Engineer: This site on phage tail protein E is a hydrophobic patch with a charged, mostly acidic rim, so a binder has to cover nonpolar surface while accommodating the charges around it.

The target sequence is: MSVNPAQQIKQDLGVQTIVTLKYPVRLATGETLQKVTVRRPKVGDLRAVMHIENEAEQGLMLVSRVTGLVPEDLDELDLKDLEALQATFRTEEEAV

The starting minibinder, 63 residues long, is: SSPYEIKLEKIMLRFLYFLRSGGKVSKEIRRKIADEVVKEKEEKGLSYDEMRELALKRLEEAQ

The two are predicted to dock like this:
């Protein structure tokens, strides 16, 4: 599976969604992030965020896990693009 | 609907409301509405996209 090099996503054989950013981000590596791959959440993702009490941090960490983007790169996203990533979050099987 | 899916949906709706509310709706109300929307999704068999649209509608009504 081909993944944007800026994303640190472990191999995932399930359904993934690609979101094209309206406002591409210049990463610390010097690369420009234009497309983000979002995978389905797993049990480990829930376990990683269950203990976080702050709603904003909890949501950001979950997005970080399903996109593979480190928090520092998420901080550079336009709010509309962060919302677009949230909108593609899937907990159910999709018929394509 | 597994218990894991319900918890993740609540987390994501609370995050959505945090992003959209801008402080116009109290945290207590946002959480109540989010819980109600997830329950309605389960009862009506809504898709994630339909649930999210319902959530945004309910937030607008509360503002």
């Amino acid at each position: 599976m081909s993944v944007n090099p800026a994303q640190q996503i472990k191999q995932d054989l399930g359904v993934q969604t690609i979101v094209t950013l309206k406002y591409p981000v210049r990463l610390a590596t010097g690369e420009t992030l234009q497309k983000v791959t979002v995978r389905r959440p797993k049990v480990g993702d829930l376990r990683a965020v269950m203990h976080i009490e702050n709603e904003a941090e909890q949501g950001l960490m979950l997005v970080s896990r399903v996109t593979g983007l480190v928090p520092e790169d998420l901080d550079e996203l336009d709010l509309k693009d962060l919302e677009a990533l949230q909108a593609t979050f899937r907990t159910e099987e999709e018929a394509v | 609907s597994s218990p894991y899916e319900i918890k993740l949906e609540k987390i994501m709706l609370r995050f959505l409301y945090f992003l959209r509310s801008g402080g116009k709706v109290s945290k207590e109300i946002r959480r109540k509405i989010a819980d109600e929307v997830v329950k309605e999704k389960e009862e009506k068999g809504l898709s994630y996209d339909e649930m999210r649209e319902l959530a945004l509608k309910r937030l607008e009504e509360a503002q």

How do they meet?

Analyst: Every structure here is predicted, and every binding outcome is computed from those structures, not measured. The binder's first helix lays Tyr4, Leu8, Met12 and Phe15 across the patch. Its second helix faces target Glu55, and its third meets the target's stretch from Glu83 to Glu92.

Engineer: Binder Arg31, on helix 2, lies against target Glu55 and forms a salt bridge with it. What does R31A do?

Analyst: Predicted binding is about the same, so the starting design remains the template, the best so far on which substitutions are made. Ala31 has no lasting target contact. Binder Arg30 also pairs with Glu55, which may make the lost bridge dispensable.

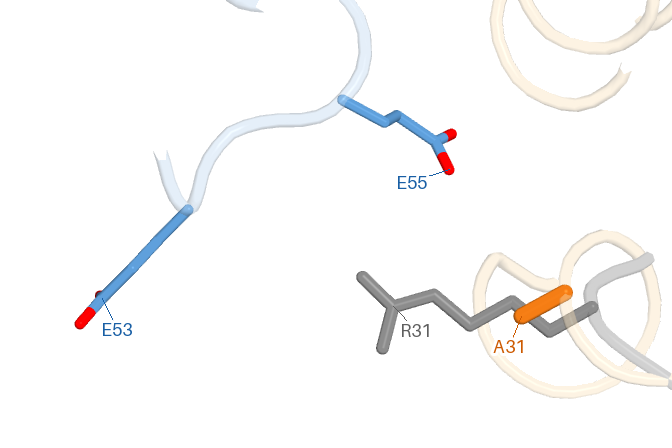
R31A near target Glu53 and Glu55, with the old side chain gray, the new one orange and target residues blue. Each close-up shows one of several predicted models, with close polar atoms joined by dashes; the text goes by what most predictions agree on, which may be fewer bonds.

Engineer: What about K57E? Binder Lys57, on helix 3, makes no steady contact with the target.

Analyst: It is expected to make little difference and is not kept. Glu57 also stays clear of the target, which probably explains why reversing the charge is tolerated.

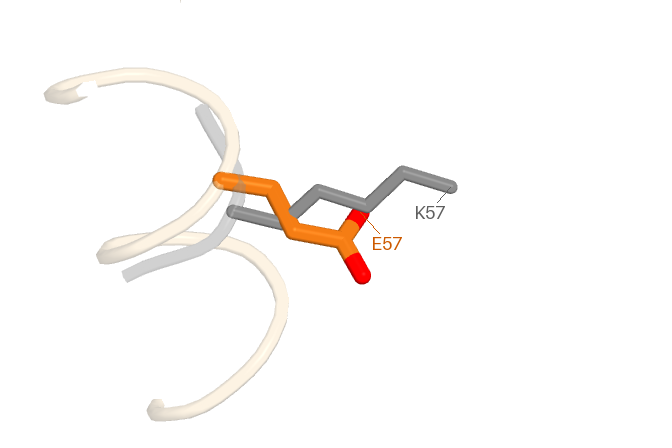
K57E, with no target residue close enough to draw.

Engineer: Binder Arg20, on helix 1, rests against target Glu83 in a salt bridge. How does R20Y fare?

Analyst: That design is predicted to bind much more weakly. Tyr20 still touches Glu83 and hydrogen-bonds to it, but a neutral hydroxyl is likely a poor replacement for a positive charge. Helix 1 also loses contacts with target Leu46 and Leu62.

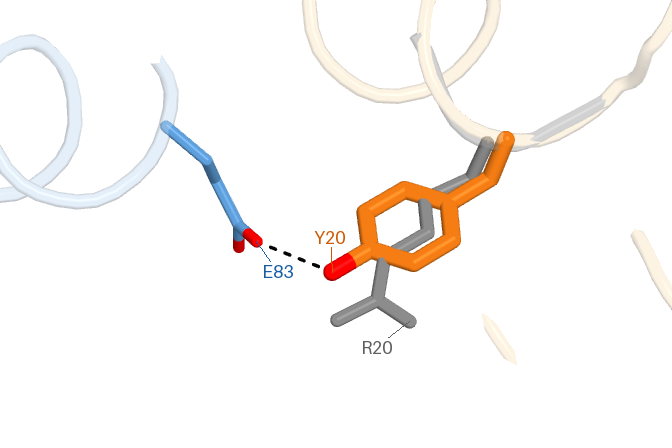
R20Y beside target Glu83.

Engineer: Binder Met12, on helix 1, touches target Leu62, Gln86 and Phe89, and its backbone hydrogen-bonds to Gln86. What happens with M12A?

Analyst: The substitution is expected to help, and this design becomes the template. Ala12 keeps the backbone bond and the Phe89 contact. Contact with Leu62 goes, while binder Leu19 reaches target Leu82 and binder Lys7 shifts from target Leu46 to Met50. A smaller side chain may let the helix settle better.

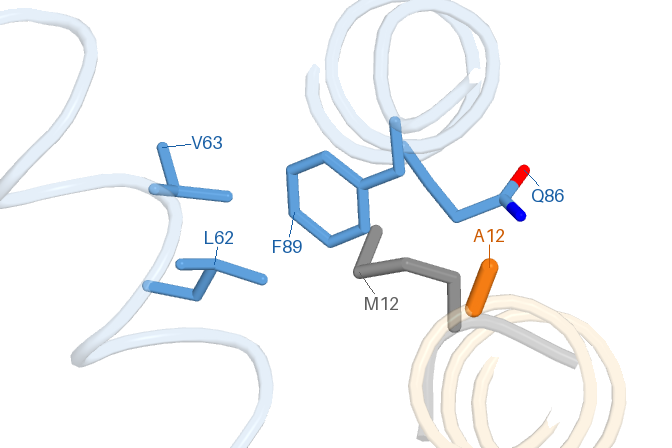
M12A among target Leu62, Val63, Gln86 and Phe89.

Engineer: On helix 2, binder Lys27 leans on target Glu55. What about K27R?

Analyst: The design is predicted to bind more tightly, so Arg27 joins Ala12 in the template. It adds a salt bridge with Glu55 and a hydrogen bond to the backbone of target Glu53. Its broad guanidinium group probably serves both partners at once.

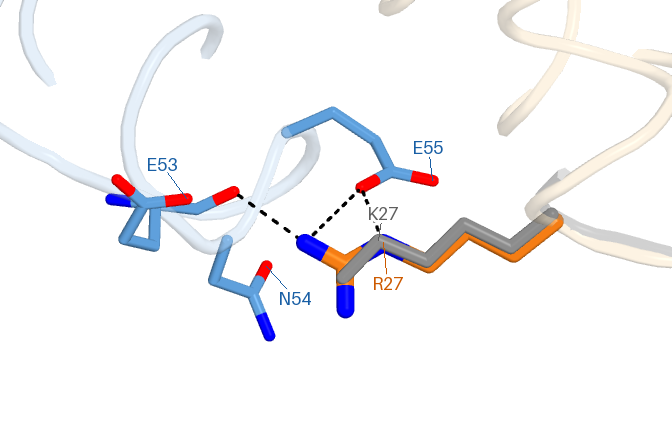
K27R with target Glu53, Asn54 and Glu55.

Engineer: Binder Arg31 now bonds to the backbone of target Glu53 and pairs with Glu55. What does R31Y do?

Analyst: Expected binding hardly changes, and the template stands. Tyr31 lies against Glu55 and hydrogen-bonds to it. Together with the alanine result, this suggests that position 31 need not be charged.

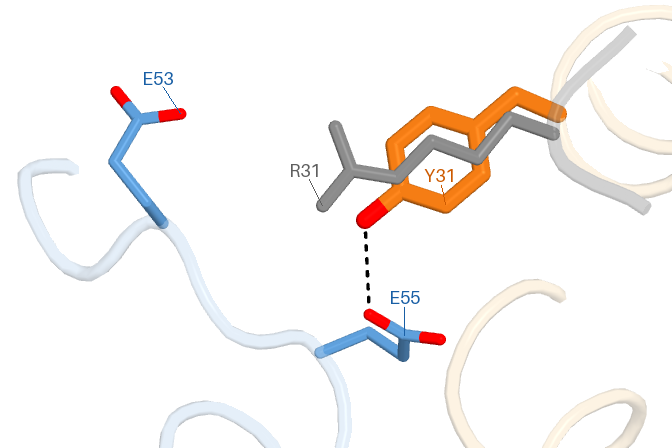
R31Y near target Glu53 and Glu55.

Engineer: Binder Tyr48, on helix 3, rests on target Phe89 and Arg90, with its backbone bonded to Glu92. And Y48E?

Analyst: It is expected to hurt badly, and no reliable bound arrangement emerges. In this template, losing the ring may deprive helix 3 of its support on the target loop.

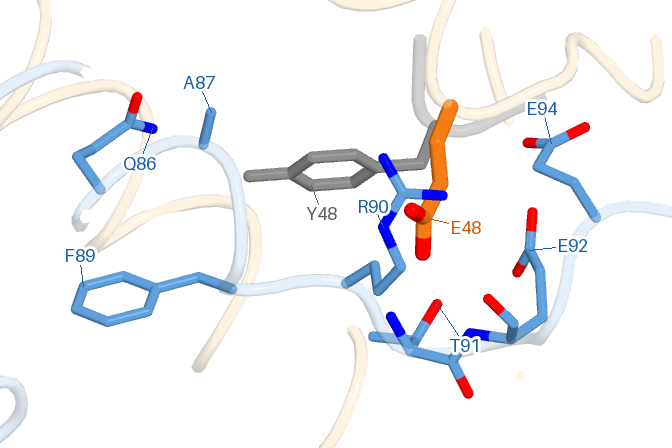
Y48E overlaid on the template's pose, near target Phe89, Arg90 and Glu92.

Engineer: Consider Y4L, E9D and Y48E together. On helix 1, binder Tyr4 touches target Val43 and Leu46, and binder Glu9 hydrogen-bonds to target Thr91 near the like-charged Glu92. Binder Tyr48 sits on that same loop.

Analyst: Much weaker binding is predicted. The binder's placement is uncertain, so there are no new contacts to interpret. Y48E alone is similarly damaging, and the other substitutions evidently do not compensate.

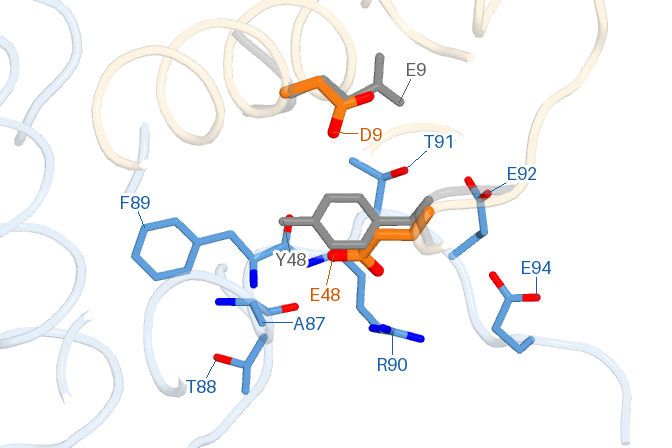
Y48E and E9D overlaid on the template's pose, near target Arg90, Thr91 and Glu92.

Engineer: What if Y48R replaces the ring that lies on target Phe89 and Arg90?

Analyst: This design is also predicted to bind far more weakly. Arg48 hydrogen-bonds to the backbone of target Ala87 but gives up tyrosine's loop contacts, and binder Asp49 loses its salt bridge with Arg90. A positive charge may be unwelcome beside that arginine.

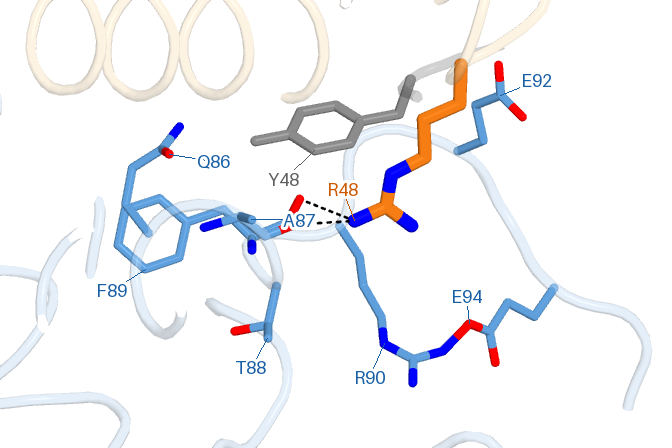
Y48R with target Ala87, Phe89, Arg90 and Glu92.

Engineer: How about E9D, K32R and Y48E? Binder Glu9 and Tyr48 contact the target loop, while Lys32, on helix 2, has no regular target partner.

Analyst: The combination is expected to hurt greatly, with no dependable placement on the target. Exchanging one positive residue for another away from the interface probably does little to offset the lost ring.

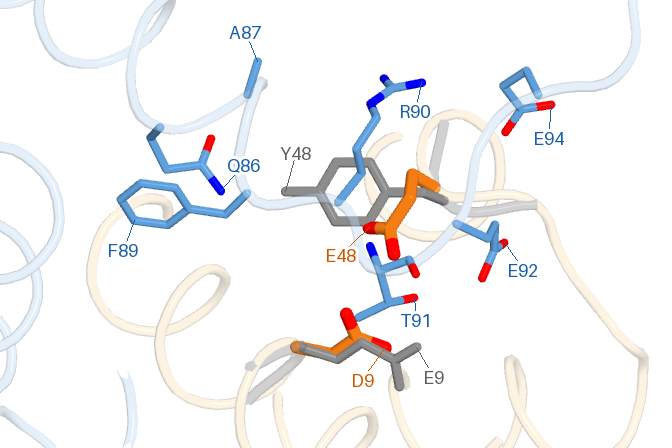
Y48E and E9D laid onto the template's pose, beside target Phe89, Arg90, Thr91 and Glu92.

Engineer: Binder Leu13, on helix 1, only grazes target Gln86. What does L13D do?

Analyst: The design is predicted to bind much more weakly, and its position on the target is unresolved. So faint a contact does not explain that. Aspartate, which is charged and a poor helix former, may disturb the binder's own fold.

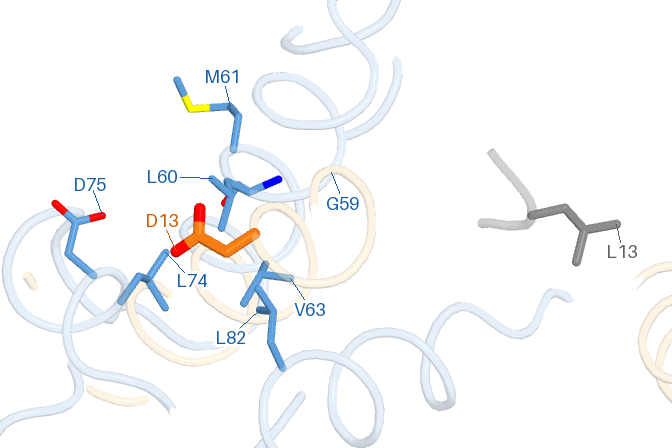
L13D overlaid on the template's pose, with target Leu60, Val63 and Leu82.

Engineer: And K7E, E9D and Y48E? Binder Lys7, on helix 1, touches target Met50, binder Glu9 bonds to target Thr91, and binder Tyr48 lies on target Phe89 and Arg90.

Analyst: Tighter binding is predicted, and all three substitutions enter the template. Glu7 still touches Met50, and Asp9 leaves the interface. Glu48 forms a salt bridge with Arg90 and hydrogen-bonds to the Thr91 side chain and the backbone of target Thr91 and Glu92, despite the latter's like charge.

So glutamate can suit this loop in the right setting. K7E is absent from the earlier Glu48 designs, but it is never tested alone, and its contact does not explain the reversal. The credit belongs to the combination.

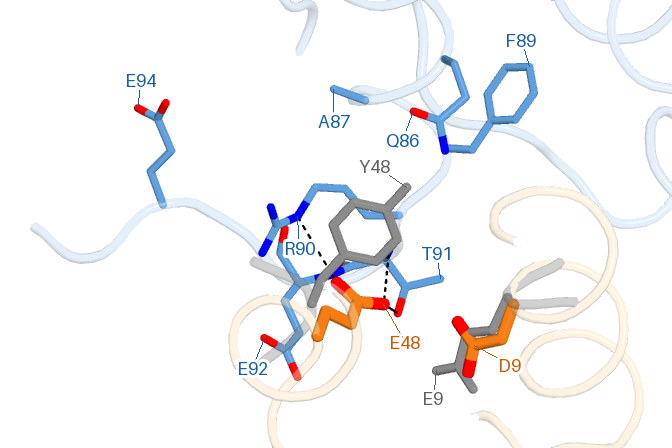
Y48E and E9D with target Phe89, Arg90, Thr91 and Glu92.

Engineer: Binder Arg30, on helix 2, forms a salt bridge with target Glu55. What comes of R30K?

Analyst: It is expected to hurt severely. Lys30 keeps the charge but has no stable target contact, and helix 1 loses contacts with target Arg47, Met50 and Arg90. The bridge seems to need arginine's reach and shape.

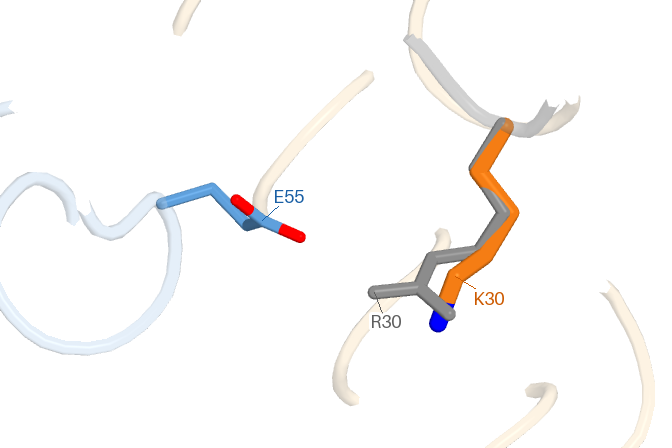
R30K beside target Glu55.

Engineer: Binder Leu16, on helix 1, nestles against target Glu83 and Gln86. What about L16T?

Analyst: The prediction is for far weaker binding. Thr16 hydrogen-bonds to Gln86 but loses leucine's packing. Its short, beta-branched side chain probably fills the space poorly and is less comfortable in a helix.

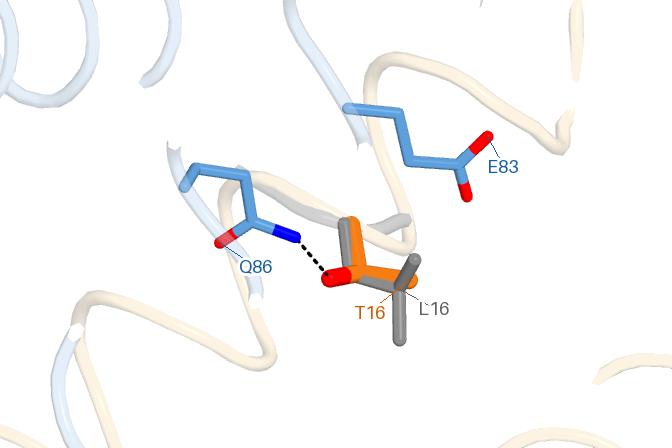
L16T with target Glu83 and Gln86.

Engineer: Binder Glu48 pairs with target Arg90 and bonds to Thr91 and Glu92. How does E48K compare?

Analyst: That design is predicted to bind more weakly. Lys48 touches Arg90 and Glu92, but the salt bridge and hydrogen bonds are gone. As with arginine here, the likely problem is a positive group that cannot accept the loop's hydrogen bonds or pack like a ring.

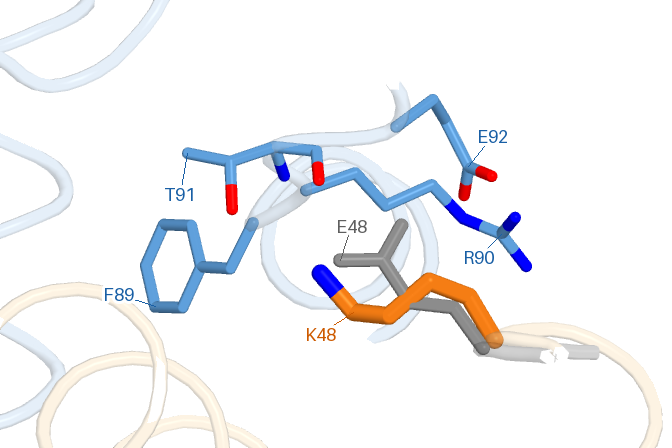
E48K near target Phe89, Arg90, Thr91 and Glu92.

Engineer: Binder Tyr4 now covers target Val43, Leu46 and Arg47. What does Y4E do?

Analyst: A large loss of binding is expected. Glu4 retains only the Leu46 contact, and binder Glu48 loses a hydrogen bond to target Thr91. A carboxylate is probably poor cover for this largely nonpolar surface, even with Arg47 nearby.

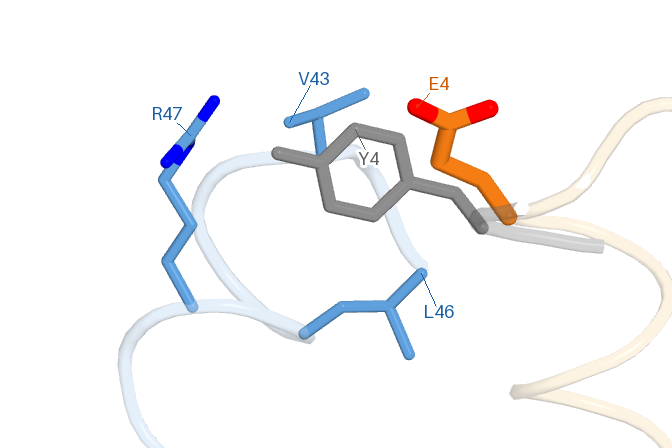
Y4E with target Val43, Leu46 and Arg47.

Engineer: On helix 3, binder Arg52 pairs with target Glu83 and hydrogen-bonds to Gln86. And R52K?

Analyst: Predicted binding holds about level, so the template keeps arginine. Lys52 loses both interactions and merely brushes target Ala87. Binder Arg20 also pairs with Glu83, which may make this bridge redundant.

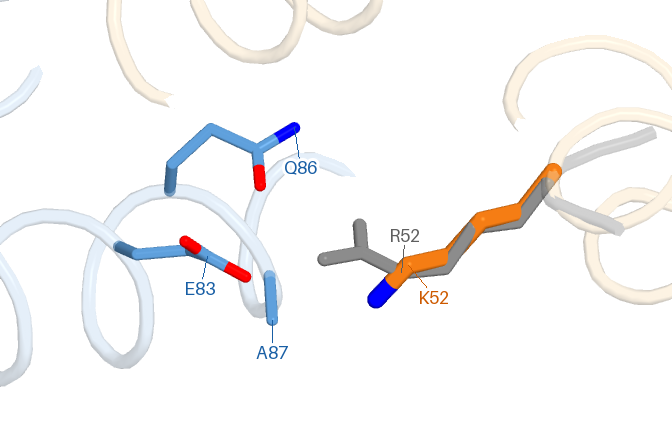
R52K near target Glu83, Gln86 and Ala87.

Engineer: Binder Phe18, on helix 1, sits on target Ala56. What happens with F18I?

Analyst: The substitution is expected to hurt. Ile18 touches both Ala56 and Glu55, yet binder Glu7 loses target Met50 and binder Ile11 loses target Phe89. The different shape may shift how the helix sits.

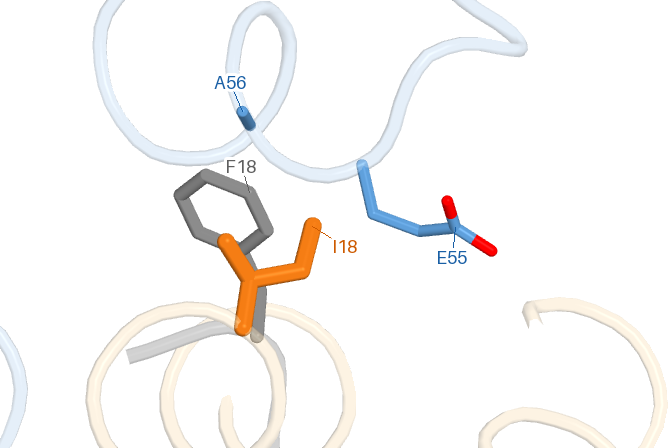
F18I beside target Glu55 and Ala56.

Engineer: What about E7N, L8I and R31Q? Binder Glu7 touches target Met50, binder Leu8 sits among target Pro41, Leu46, Phe89 and Arg90, and binder Arg31 engages target Glu53 and Glu55.

Analyst: This design is predicted to bind much more weakly, with no trustworthy model of the complex. Position 31 tolerates other substitutions in earlier templates, so suspicion falls on positions 7 and 8, though the effects cannot be separated.

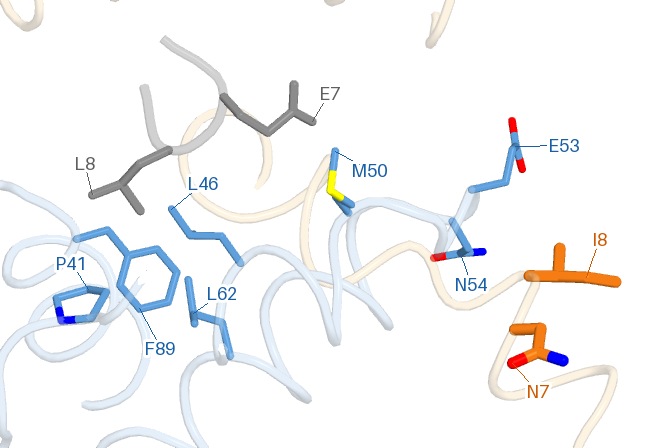
L8I and E7N overlaid on the template's pose, near target Pro41, Leu46, Met50 and Phe89.

Engineer: Which design is best overall?

Analyst: The one carrying K7E, E9D, M12A, K27R and Y48E. It is predicted to bind far more tightly than the start, with a confidently modelled interface.

Its sequence is: SSPYEIELDKIALRFLYFLRSGGKVSREIRRKIADEVVKEKEEKGLSEDEMRELALKRLEEAQ

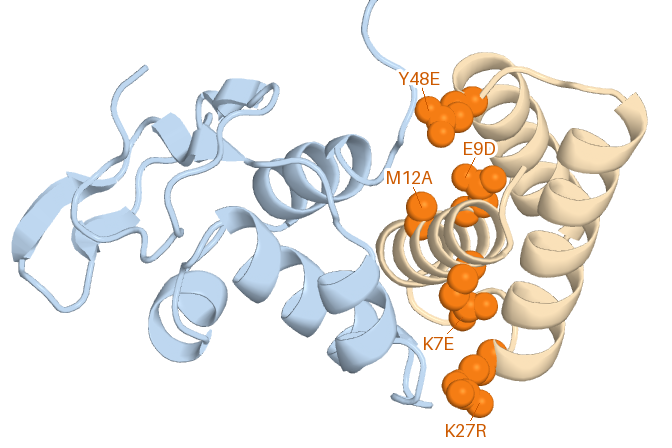
The final complex, with the target pale blue, the binder pale orange and side chains that differ from the start as orange spheres.

Engineer: What does this target want from a binder?

Analyst: Along binder helix 1, the predictions favor nonpolar cover of the appropriate shape: aromatic rings at 4 and 18, leucine at 16 and a small alanine at 12. Leu8, Ile11 and Phe15 also line the interface, though none is varied alone.

At the rim, they favor arginine at binder position 20 for target Glu83, and at 27 and 30 for target Glu55. Binder positions 31, 52 and 57 look more forgiving. Position 48 needs to hold the target loop around Arg90, either with tyrosine or with glutamate, which is favored only alongside binder Glu7 and Asp9.

They argue against acidic residues at binder positions 4 and 13, threonine at 16, a positive charge at 48, and treating lysine as interchangeable with arginine at 30.